Interviewer: A methionine sits among leucines and histidines on a helical patch of RuvC, the bacterial enzyme that cuts Holliday junctions. That patch is the target site for a 64-residue minibinder.

The target sequence is: MTRILGIDPGSQRTGVGIIDVDATGKCAYVHCQALNLLVDTEDFPARLGKLVFDLEEVLETWRPTVVAIESVFMDKSATSALKLGHARGAAIATVVRRGLSVSEYAPRLIKQSLVGSGAADKTQVQHMVRLLLNLGEKKLQADAADALAVALTHAHTSATAGRTGLASALLRRRR

The starting binder is: MTLEEQQAAFNEEFSKIRRPLVQEIFDASGEEREEAIDIYVAQVRAEADANELFRELREEEEAQ

This is the structural model for those sequences.
């Protein structure tokens, strides 16, 4: 059983989503939320401090063992790109300092992993998140749903069973 | 065929399989959906294991 924290970074809101993955690869919902970084301040350094504080509370409460984060570097204004990069860096530093490993996933890979098409729109991704985690008609903030998608992508992409996987045996036989 | 070419061919076969499985999940309900999800999960695990094996084999070649 592995507990995965997914992070969808943003300078105004940062999504977090937590799932458990069993040995068969089946995933179960644990928690999600959108961390609202705008509550207190015009001051961007203070927003990063709030992100760190809130993320540390998530880590203390839920105690994930692995972290997955969306990699996002789109061609945007230099200022917007820098603020997103700083927020992302603060999130990474917070989790790494606690000894947690971090895996990064591009948006196209998340879509390909969860829906089978890198060209899928976000509504298809969110629909698959609901079905895979048995969330029914639960209302999800978009940032939280995107964070769950990151966690699911890690669960589906990480090969913890390479030591025991059928694919390993089949590839060795083809020699 | 190089290991990179073998992996690309393997991943092309995976993409032919995964999209219809996702569609089956979208179309099903109740127990049928749970069965469709189990098949999908088994497929994604097999894909992940195969790609990890390709990575391990490339690392072995580079170590020589």
């Amino acid at each position: 059983m592995t507990r995965i924290l997914g992070i969808d970074p943003g300078s105004q809101r940062t999504g977090v989503g937590i799932i458990d993955v069993d040995a068969t690869g089946k995933c179960a919902y644990v928690h999600c939320q959108a961390l609202n970084l705008l509550v207190d301040t015009e001051d961007f350094p203070a927003r990063l401090g709030k992100l760190v504080f809130d993320l540390e509370e998530v880590l203390e409460t839920w105690r994930p063992t692995v972290v997955a984060i969306e990699s996002v570097f789109m061609d945007k204004s230099a200022t917007s790109a820098l603020k997103l990069g700083h927020a992302r860096g603060a999130a990474i530093a917070t989790v790494v300092r606690r000894g947690l490993s971090v895996s990064e996933y591009a948006p196209r890979l998340i879509k390909q992993s969860l829906v089978g098409s890198g060209a899928a729109d976000k509504t298809q991704v969110q629909h698959m998140v609901r079905l895979l985690l048995n969330l029914g008609e639960k209302k999800l903030q978009a940032d939280a749903a995107d964070a769950l998608a990151v966690a699911l992508t890690h669960a589906h992409t990480s090969a913890t069973a390479g030591r025991t996987g059928l694919a390993s045996a089949l590839l060795r036989r083809r020699r | 065929m190089t290991l990179e070419e073998q992996q690309a061919a393997f991943n092309e076969e995976f993409s032919k399989i995964r999209r219809p499985l996702v569609q089956e999940i979208f179309d099903a309900s109740g127990e049928e959906r749970e069965e469709a999800i189990d098949i999908y999960v088994a497929q994604v695990r097999a894909e992940a294991d195969a790609n990890e094996l390709f990575r391990e084999l490339r690392e072995e070649e580079e170590a020589q």

How does the binder meet that methionine?

Designer: It is target M128, surrounded by V22, I25 and F26 from the binder's first helix and Y40 from its second. All structures and binding changes here are computed predictions, with no laboratory measurement behind them. Each candidate is compared with the parent sequence, meaning the best design up to that point.

Interviewer: What happens with V41->L and E56->I, both in the second helix?

Designer: Predicted affinity increases, and this becomes the parent sequence. Binder V41 lies against target G25 and K26, whereas leucine keeps only K26. Position 56 goes from having no stable partner to grazing target L171. Some packing by binder I37 and L53 disappears, so the contacts don't readily explain the gain, and neither replacement can take the credit alone.

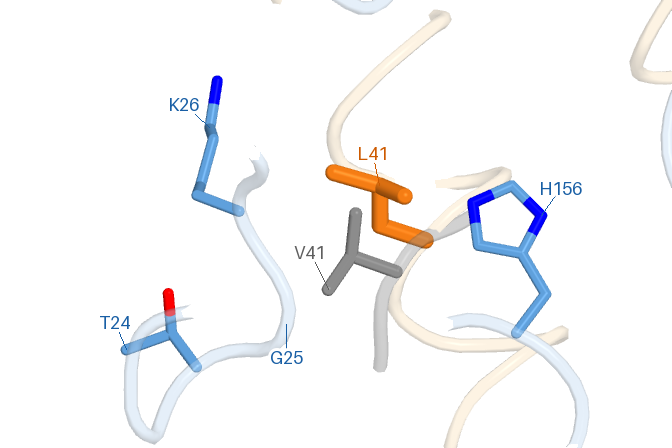
V41->L near target G25, K26 and H156, with the old side chain gray, the new one orange and target residues blue. Each close-up shows one of several predicted models, with close polar atoms joined by dashes; the description keeps to bonds found in a majority of the models.

Interviewer: And F26->V, in the first helix?

Designer: It decreases predicted affinity. The phenylalanine ring rests on target H127, M128 and L131, while valine only brushes H127 and L131. The short, branched side chain probably cannot reach far enough to cover the methionine.

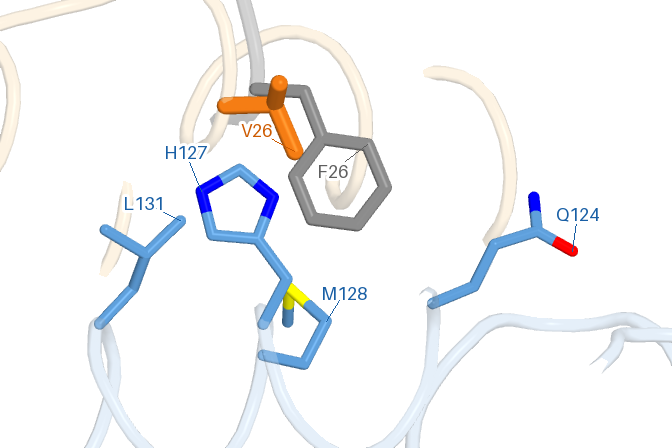
F26->V beside target H127, M128 and L131.

Interviewer: What about F26->S together with I56->H?

Designer: Predicted affinity decreases sharply. The candidate has no reliable placement on the target, so its new contacts are unknown. A small, polar serine would presumably leave the ring's hydrophobic patch uncovered, though changing binder I56, near target L171, may contribute.

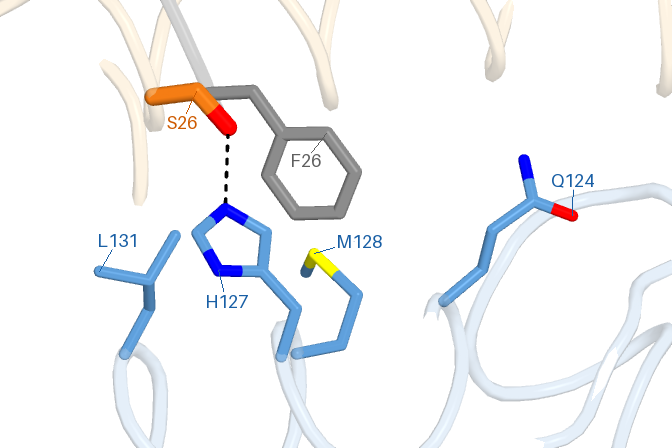
F26->S with target Q124, H127, M128 and L131.

Interviewer: How does V22->F fare, one helical turn from binder F26?

Designer: There is a large decrease in predicted affinity. Valine nestles against target V115 and M128, and with phenylalanine no dependable complex emerges. Both are hydrophobic, so the likely problem is size: this space seems too tight for a ring.

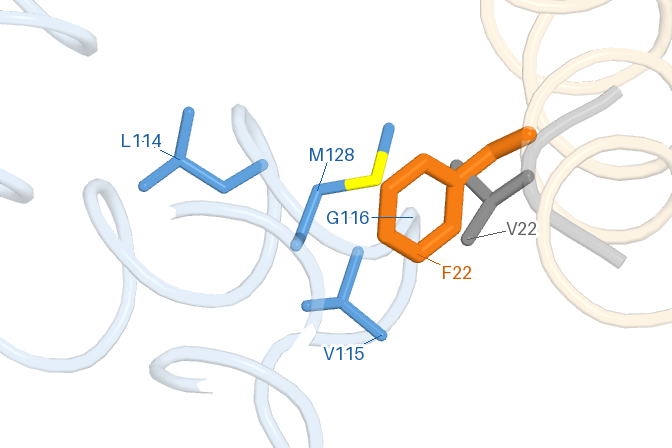
V22->F overlaid on the parent sequence's pose, near target V115 and M128.

Interviewer: Suppose F26->H comes with R45->D in the second helix.

Designer: Predicted affinity decreases steeply, and the binder's position becomes uncertain. Histidine offers target M128 and L131 a smaller, more polar ring. Binder R45 hydrogen-bonds to the backbone of target A23 and leans on T24, and aspartate lacks its reach and donor groups. R45 also sits near the like-charged target R163, but any relief from reversing the charge fails to rescue the pair.

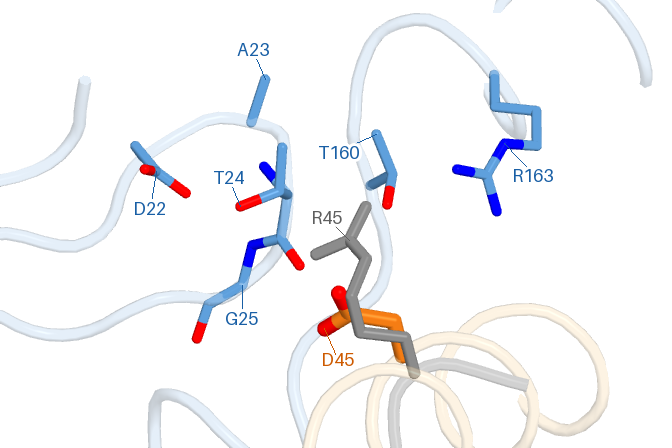
R45->D overlaid on the parent sequence's pose, near target A23, T24 and R163.

Interviewer: What do S15->N and E47->Q do, one in each helix?

Designer: They bring a large increase in predicted affinity, and both are carried forward. Serine only skims target Q112, while the longer asparagine settles against it. Position 47 has no lasting target contact either way, although glutamine removes a negative charge. Elsewhere, binder R19 gains a hydrogen bond to target Q124, binder Y40 gains one to the backbone of target L114, and binder E60 forms a salt bridge with target R175. The whole interface may seat better, but the two replacements' shares can't be separated.

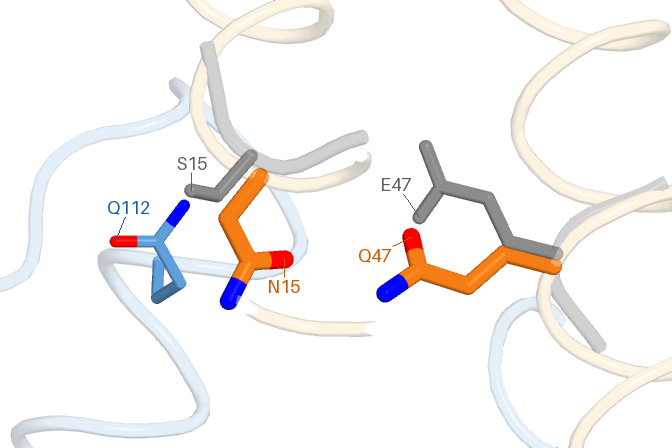
S15->N and E47->Q, shown with target Q112.

Interviewer: How about R19->H with F26->S, both in the first helix?

Designer: For that pair, predicted affinity decreases greatly, leaving no trustworthy arrangement to inspect. In the parent sequence, R19 hydrogen-bonds to target Q124 and the backbone of V115, which histidine may be too short to do. However, F26->S also appears in another poor candidate, so the loss can't be assigned to position 19.

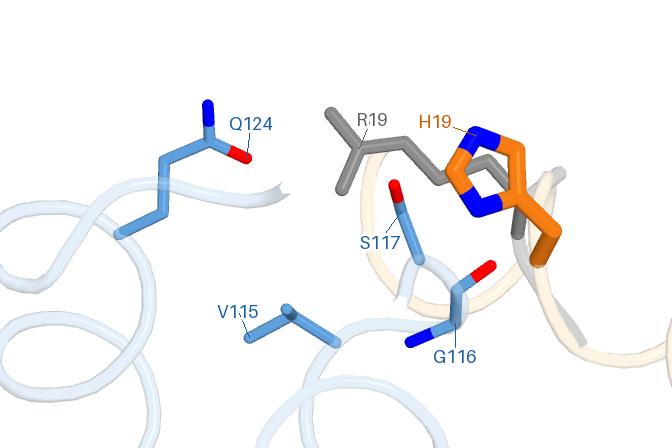
R19->H overlaid on the parent sequence's pose, near target V115, G116 and Q124.

Interviewer: And R18->K in the first helix, with V44->A in the second?

Designer: Predicted affinity decreases. Lysine retains arginine's hydrogen bond to the backbone of target S113 and its contact with G116, and alanine still meets target H156. The neighbouring binder R19, though, loses its bonds to target V115 and Q124, so the cost may be indirect.

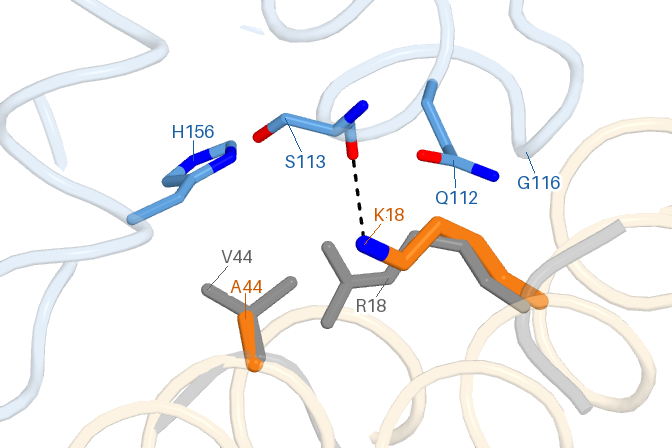
R18->K and V44->A with target S113, G116 and H156.

Interviewer: Where does N15->T plus R19->M land?

Designer: Far below the parent sequence: predicted affinity decreases strongly, with no clear binding mode. Methionine is long, but cannot donate arginine's hydrogen bonds to target V115 and Q124. Threonine branches close to the backbone and might fit target Q112 less well than asparagine. Either could matter.

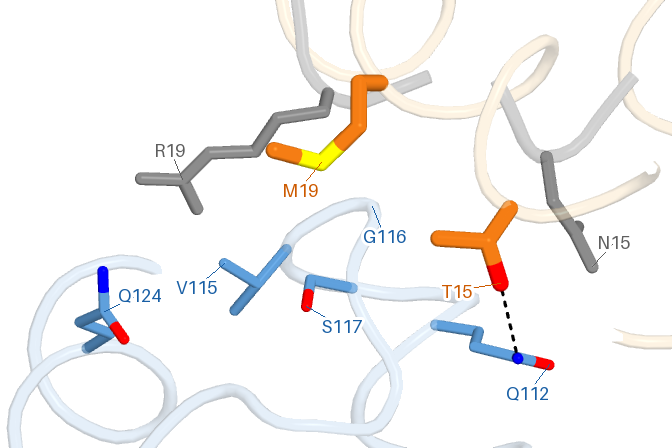
R19->M and N15->T with target Q112, V115, G116 and Q124.

Interviewer: What if R18->K is paired with E52->D in the second helix?

Designer: This candidate shows a decrease in predicted affinity. Binder E52 touches target A159 and T164, while the shorter aspartate reaches only A159. Lysine again keeps the contacts at position 18, but binder R19 exchanges its hydrogen bonds for one to the backbone of target G116, and binder Y40 loses its bond to target S113. Preserving charge apparently doesn't preserve the surrounding geometry.

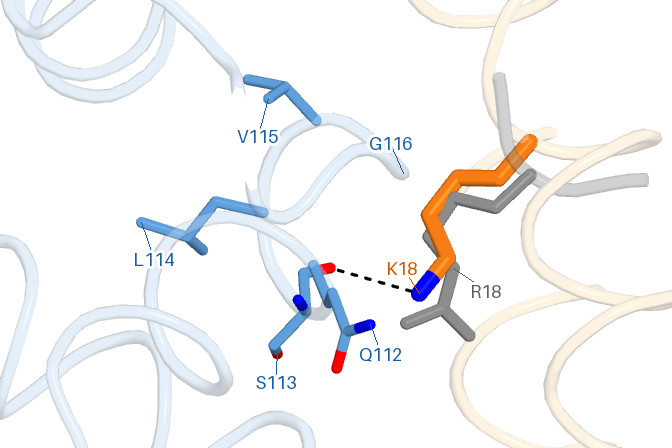
R18->K beside target S113, V115 and G116.

Interviewer: What comes of R58->I, late in the second helix?

Designer: Predicted affinity is essentially unchanged, and the parent sequence stays. Neither side chain holds a contact with the target. The salt bridge between binder E60 and target R175 disappears, which suggests that it contributes little.

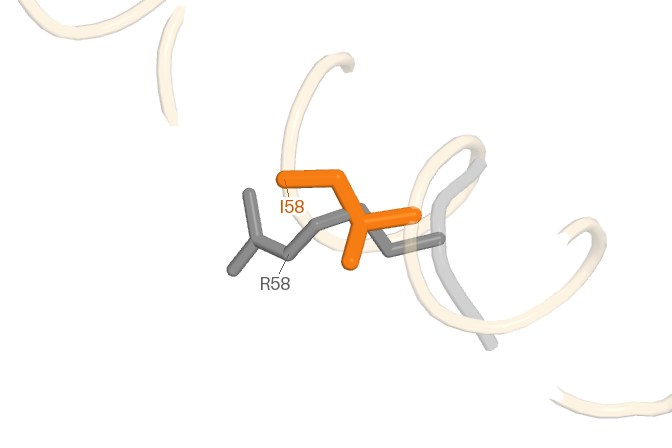
R58->I, with no target residue near enough to draw.

Interviewer: And L41->S?

Designer: That replacement decreases predicted affinity. In this parent sequence, leucine lightly touches target G25, K26 and H156. Serine engages none of them, and binder Y40 loses a hydrogen bond to target H156. Even loose hydrophobic contact may help hold a neighbour in place.

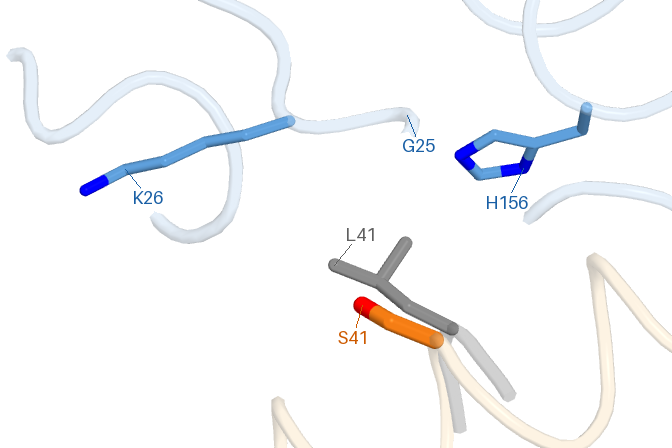
L41->S near target G25, K26 and H156.

Interviewer: How does the binder respond to F26->L and E52->R?

Designer: With a steep decrease in predicted affinity and no credible docked structure. Leucine is hydrophobic but lacks the flat face that phenylalanine presents to target H127, M128 and L131. Arginine reverses the charge beside target A159 and T164, and might be repelled by target R163. The pair doesn't distinguish these explanations.

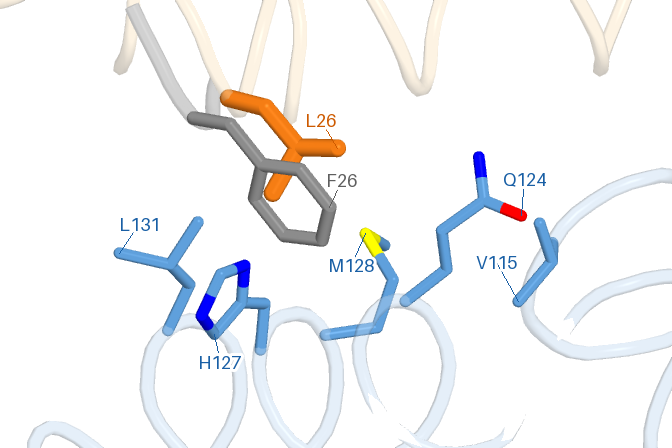
F26->L with target H127, M128 and L131.

Interviewer: What does N15->Y give?

Designer: An increase in predicted affinity, so tyrosine joins the parent sequence. It keeps asparagine's contact with target Q112 and extends to G116. Glycine leaves its backbone exposed, plausibly offering a good surface for a ring. Binder R19 now bonds to that glycine's backbone instead of target V115 and Q124, so those particular bonds appear dispensable.

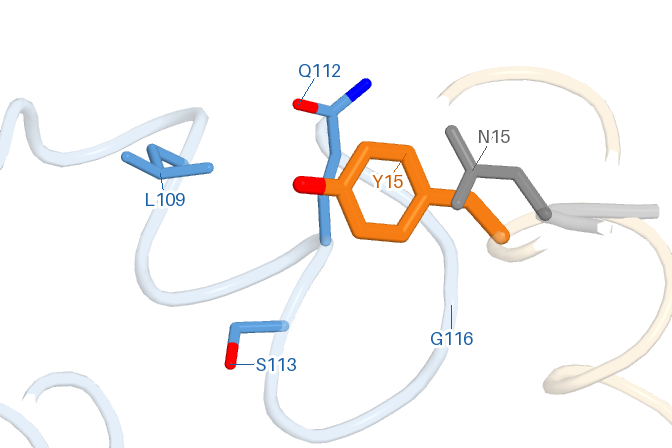
N15->Y beside target L109, Q112, S113 and G116.

Interviewer: And R18->K by itself?

Designer: Predicted affinity decreases. Both side chains bond to the backbone of target S113 and rest against G116, so the contacts don't explain it. Arginine's broad, flat tip may suit that backbone better. Every candidate with this lysine falls short, and here it is the only change.

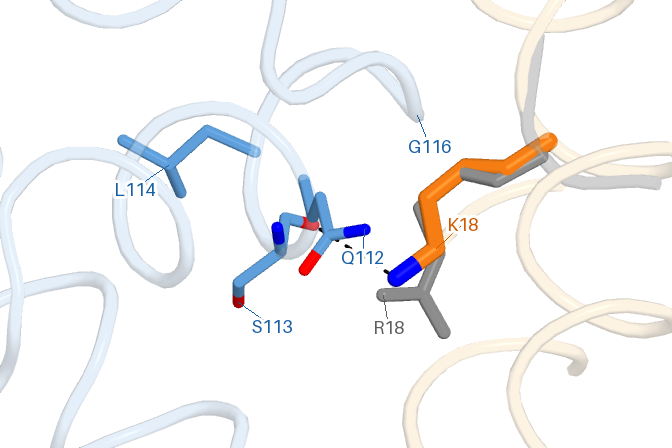
R18->K with target Q112, S113, L114 and G116.

Interviewer: What about V22->I combined with F26->Y?

Designer: The decrease in predicted affinity is large. Isoleucine keeps valine's contacts with target V115 and M128, but tyrosine retains only H127, giving up M128 and L131. Its hydroxyl may be awkward to bury, or the bulkier isoleucine may push the ring aside.

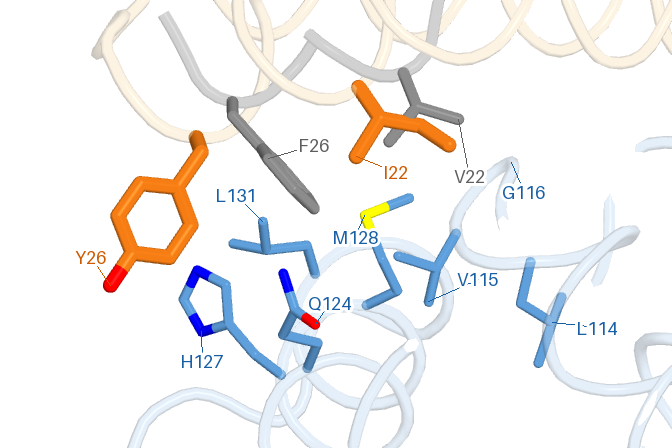
F26->Y and V22->I with target V115, H127, M128 and L131.

Interviewer: Take R18->H with E60->Y, near the binder's far end.

Designer: Predicted affinity decreases sharply, and the binder finds no well-defined position. Histidine probably cannot match arginine's reach to the backbone of target S113. Tyrosine also removes the charge that binder E60 now pairs with target R174, so both ends of the interface are altered at once.

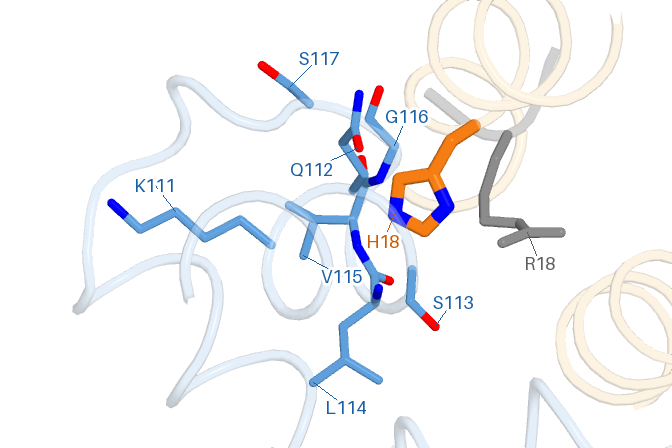
R18->H overlaid on the parent sequence's pose, near target Q112, S113 and G116.

Interviewer: How do Y15->N and R45->Q compare with the parent sequence?

Designer: Together they decrease predicted affinity. Asparagine gives up target G116, and binder R19 returns to its earlier partners. Glutamine keeps the hydrogen bond that binder R45 now makes to the backbone of target T24, but loses the packing against T24 and A159. Undoing the favorable tyrosine could account for the result, leaving glutamine's effect unclear.

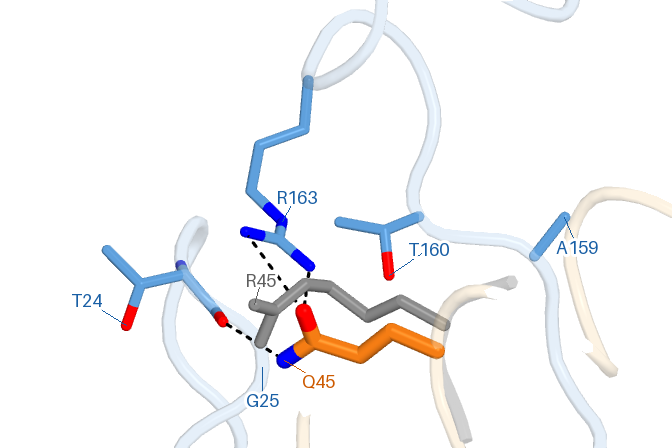
R45->Q near target T24, A159 and T160.

Interviewer: And E12->V in the first helix, with A48->F in the second?

Designer: Here predicted affinity decreases. Valine loses glutamate's hydrogen bond to target Q112, and binder R19 loses its bond to target G116. Alanine sits against target A159 and T160, whereas phenylalanine spreads over T157, S158, A159 and R163. That wider contact either fails to repay the lost bonds or itself disturbs the fit.

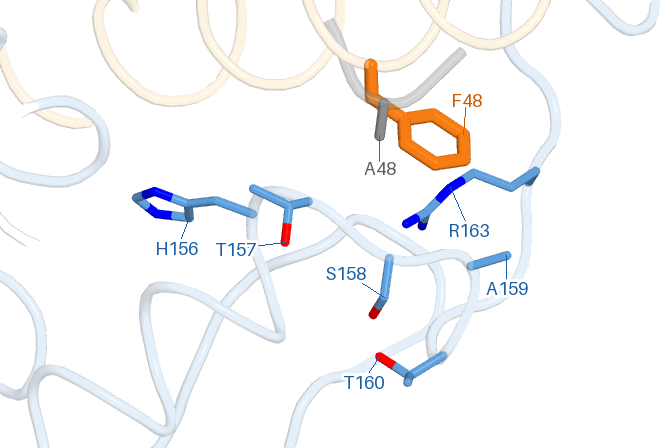
A48->F with target T157, S158, A159 and R163.

Interviewer: Which candidate ranks highest overall?

Designer: The one produced by N15->Y. Relative to the start, it carries S15->Y, V41->L, E47->Q and E56->I, with a large increase in predicted affinity and a confidently modelled interface.

Its sequence is: MTLEEQQAAFNEEFYKIRRPLVQEIFDASGEEREEAIDIYLAQVRAQADANELFRILREEEEAQ

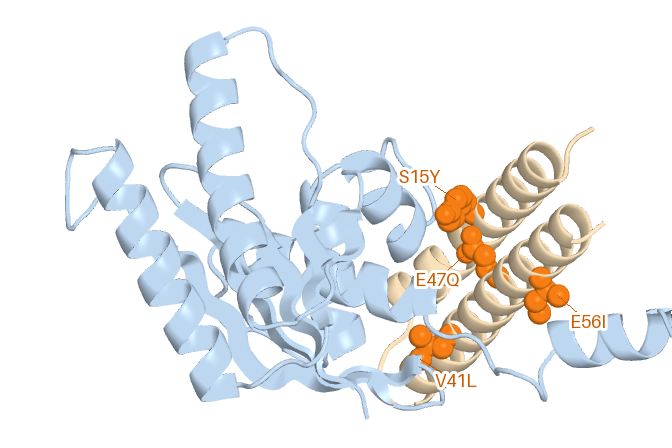
The whole final complex, with the target pale blue, the binder pale orange and side chains that differ from the start as orange spheres.

Interviewer: So what does this target want from a binder?

Designer: The predictions favor a closely fitted hydrophobic cluster around target M128, with a compact valine at binder position 22 and phenylalanine at 26. Binder I25 and Y40 complete it, though no candidate varies them. Along target Q112 to G116, they favor tyrosine at binder position 15 and arginines at 18 and 19 that reach the backbone, with E12 supplying another hydrogen bond. On the binder's second helix, they favor leucine over serine at 41. The best candidate also keeps a long R45, a small A48, and the acidic D38 and E60 opposite target K26 and R174.

The clearest things to avoid in the binder, each seen alone, are a ring at 22, valine at 26, lysine at 18 and serine at 41. Evidence for positions 12, 19, 45 and 48 comes only from paired replacements and is less certain. Every candidate that gives up F26 loses predicted affinity, so the predictions favor keeping that ring against target H127, M128 and L131.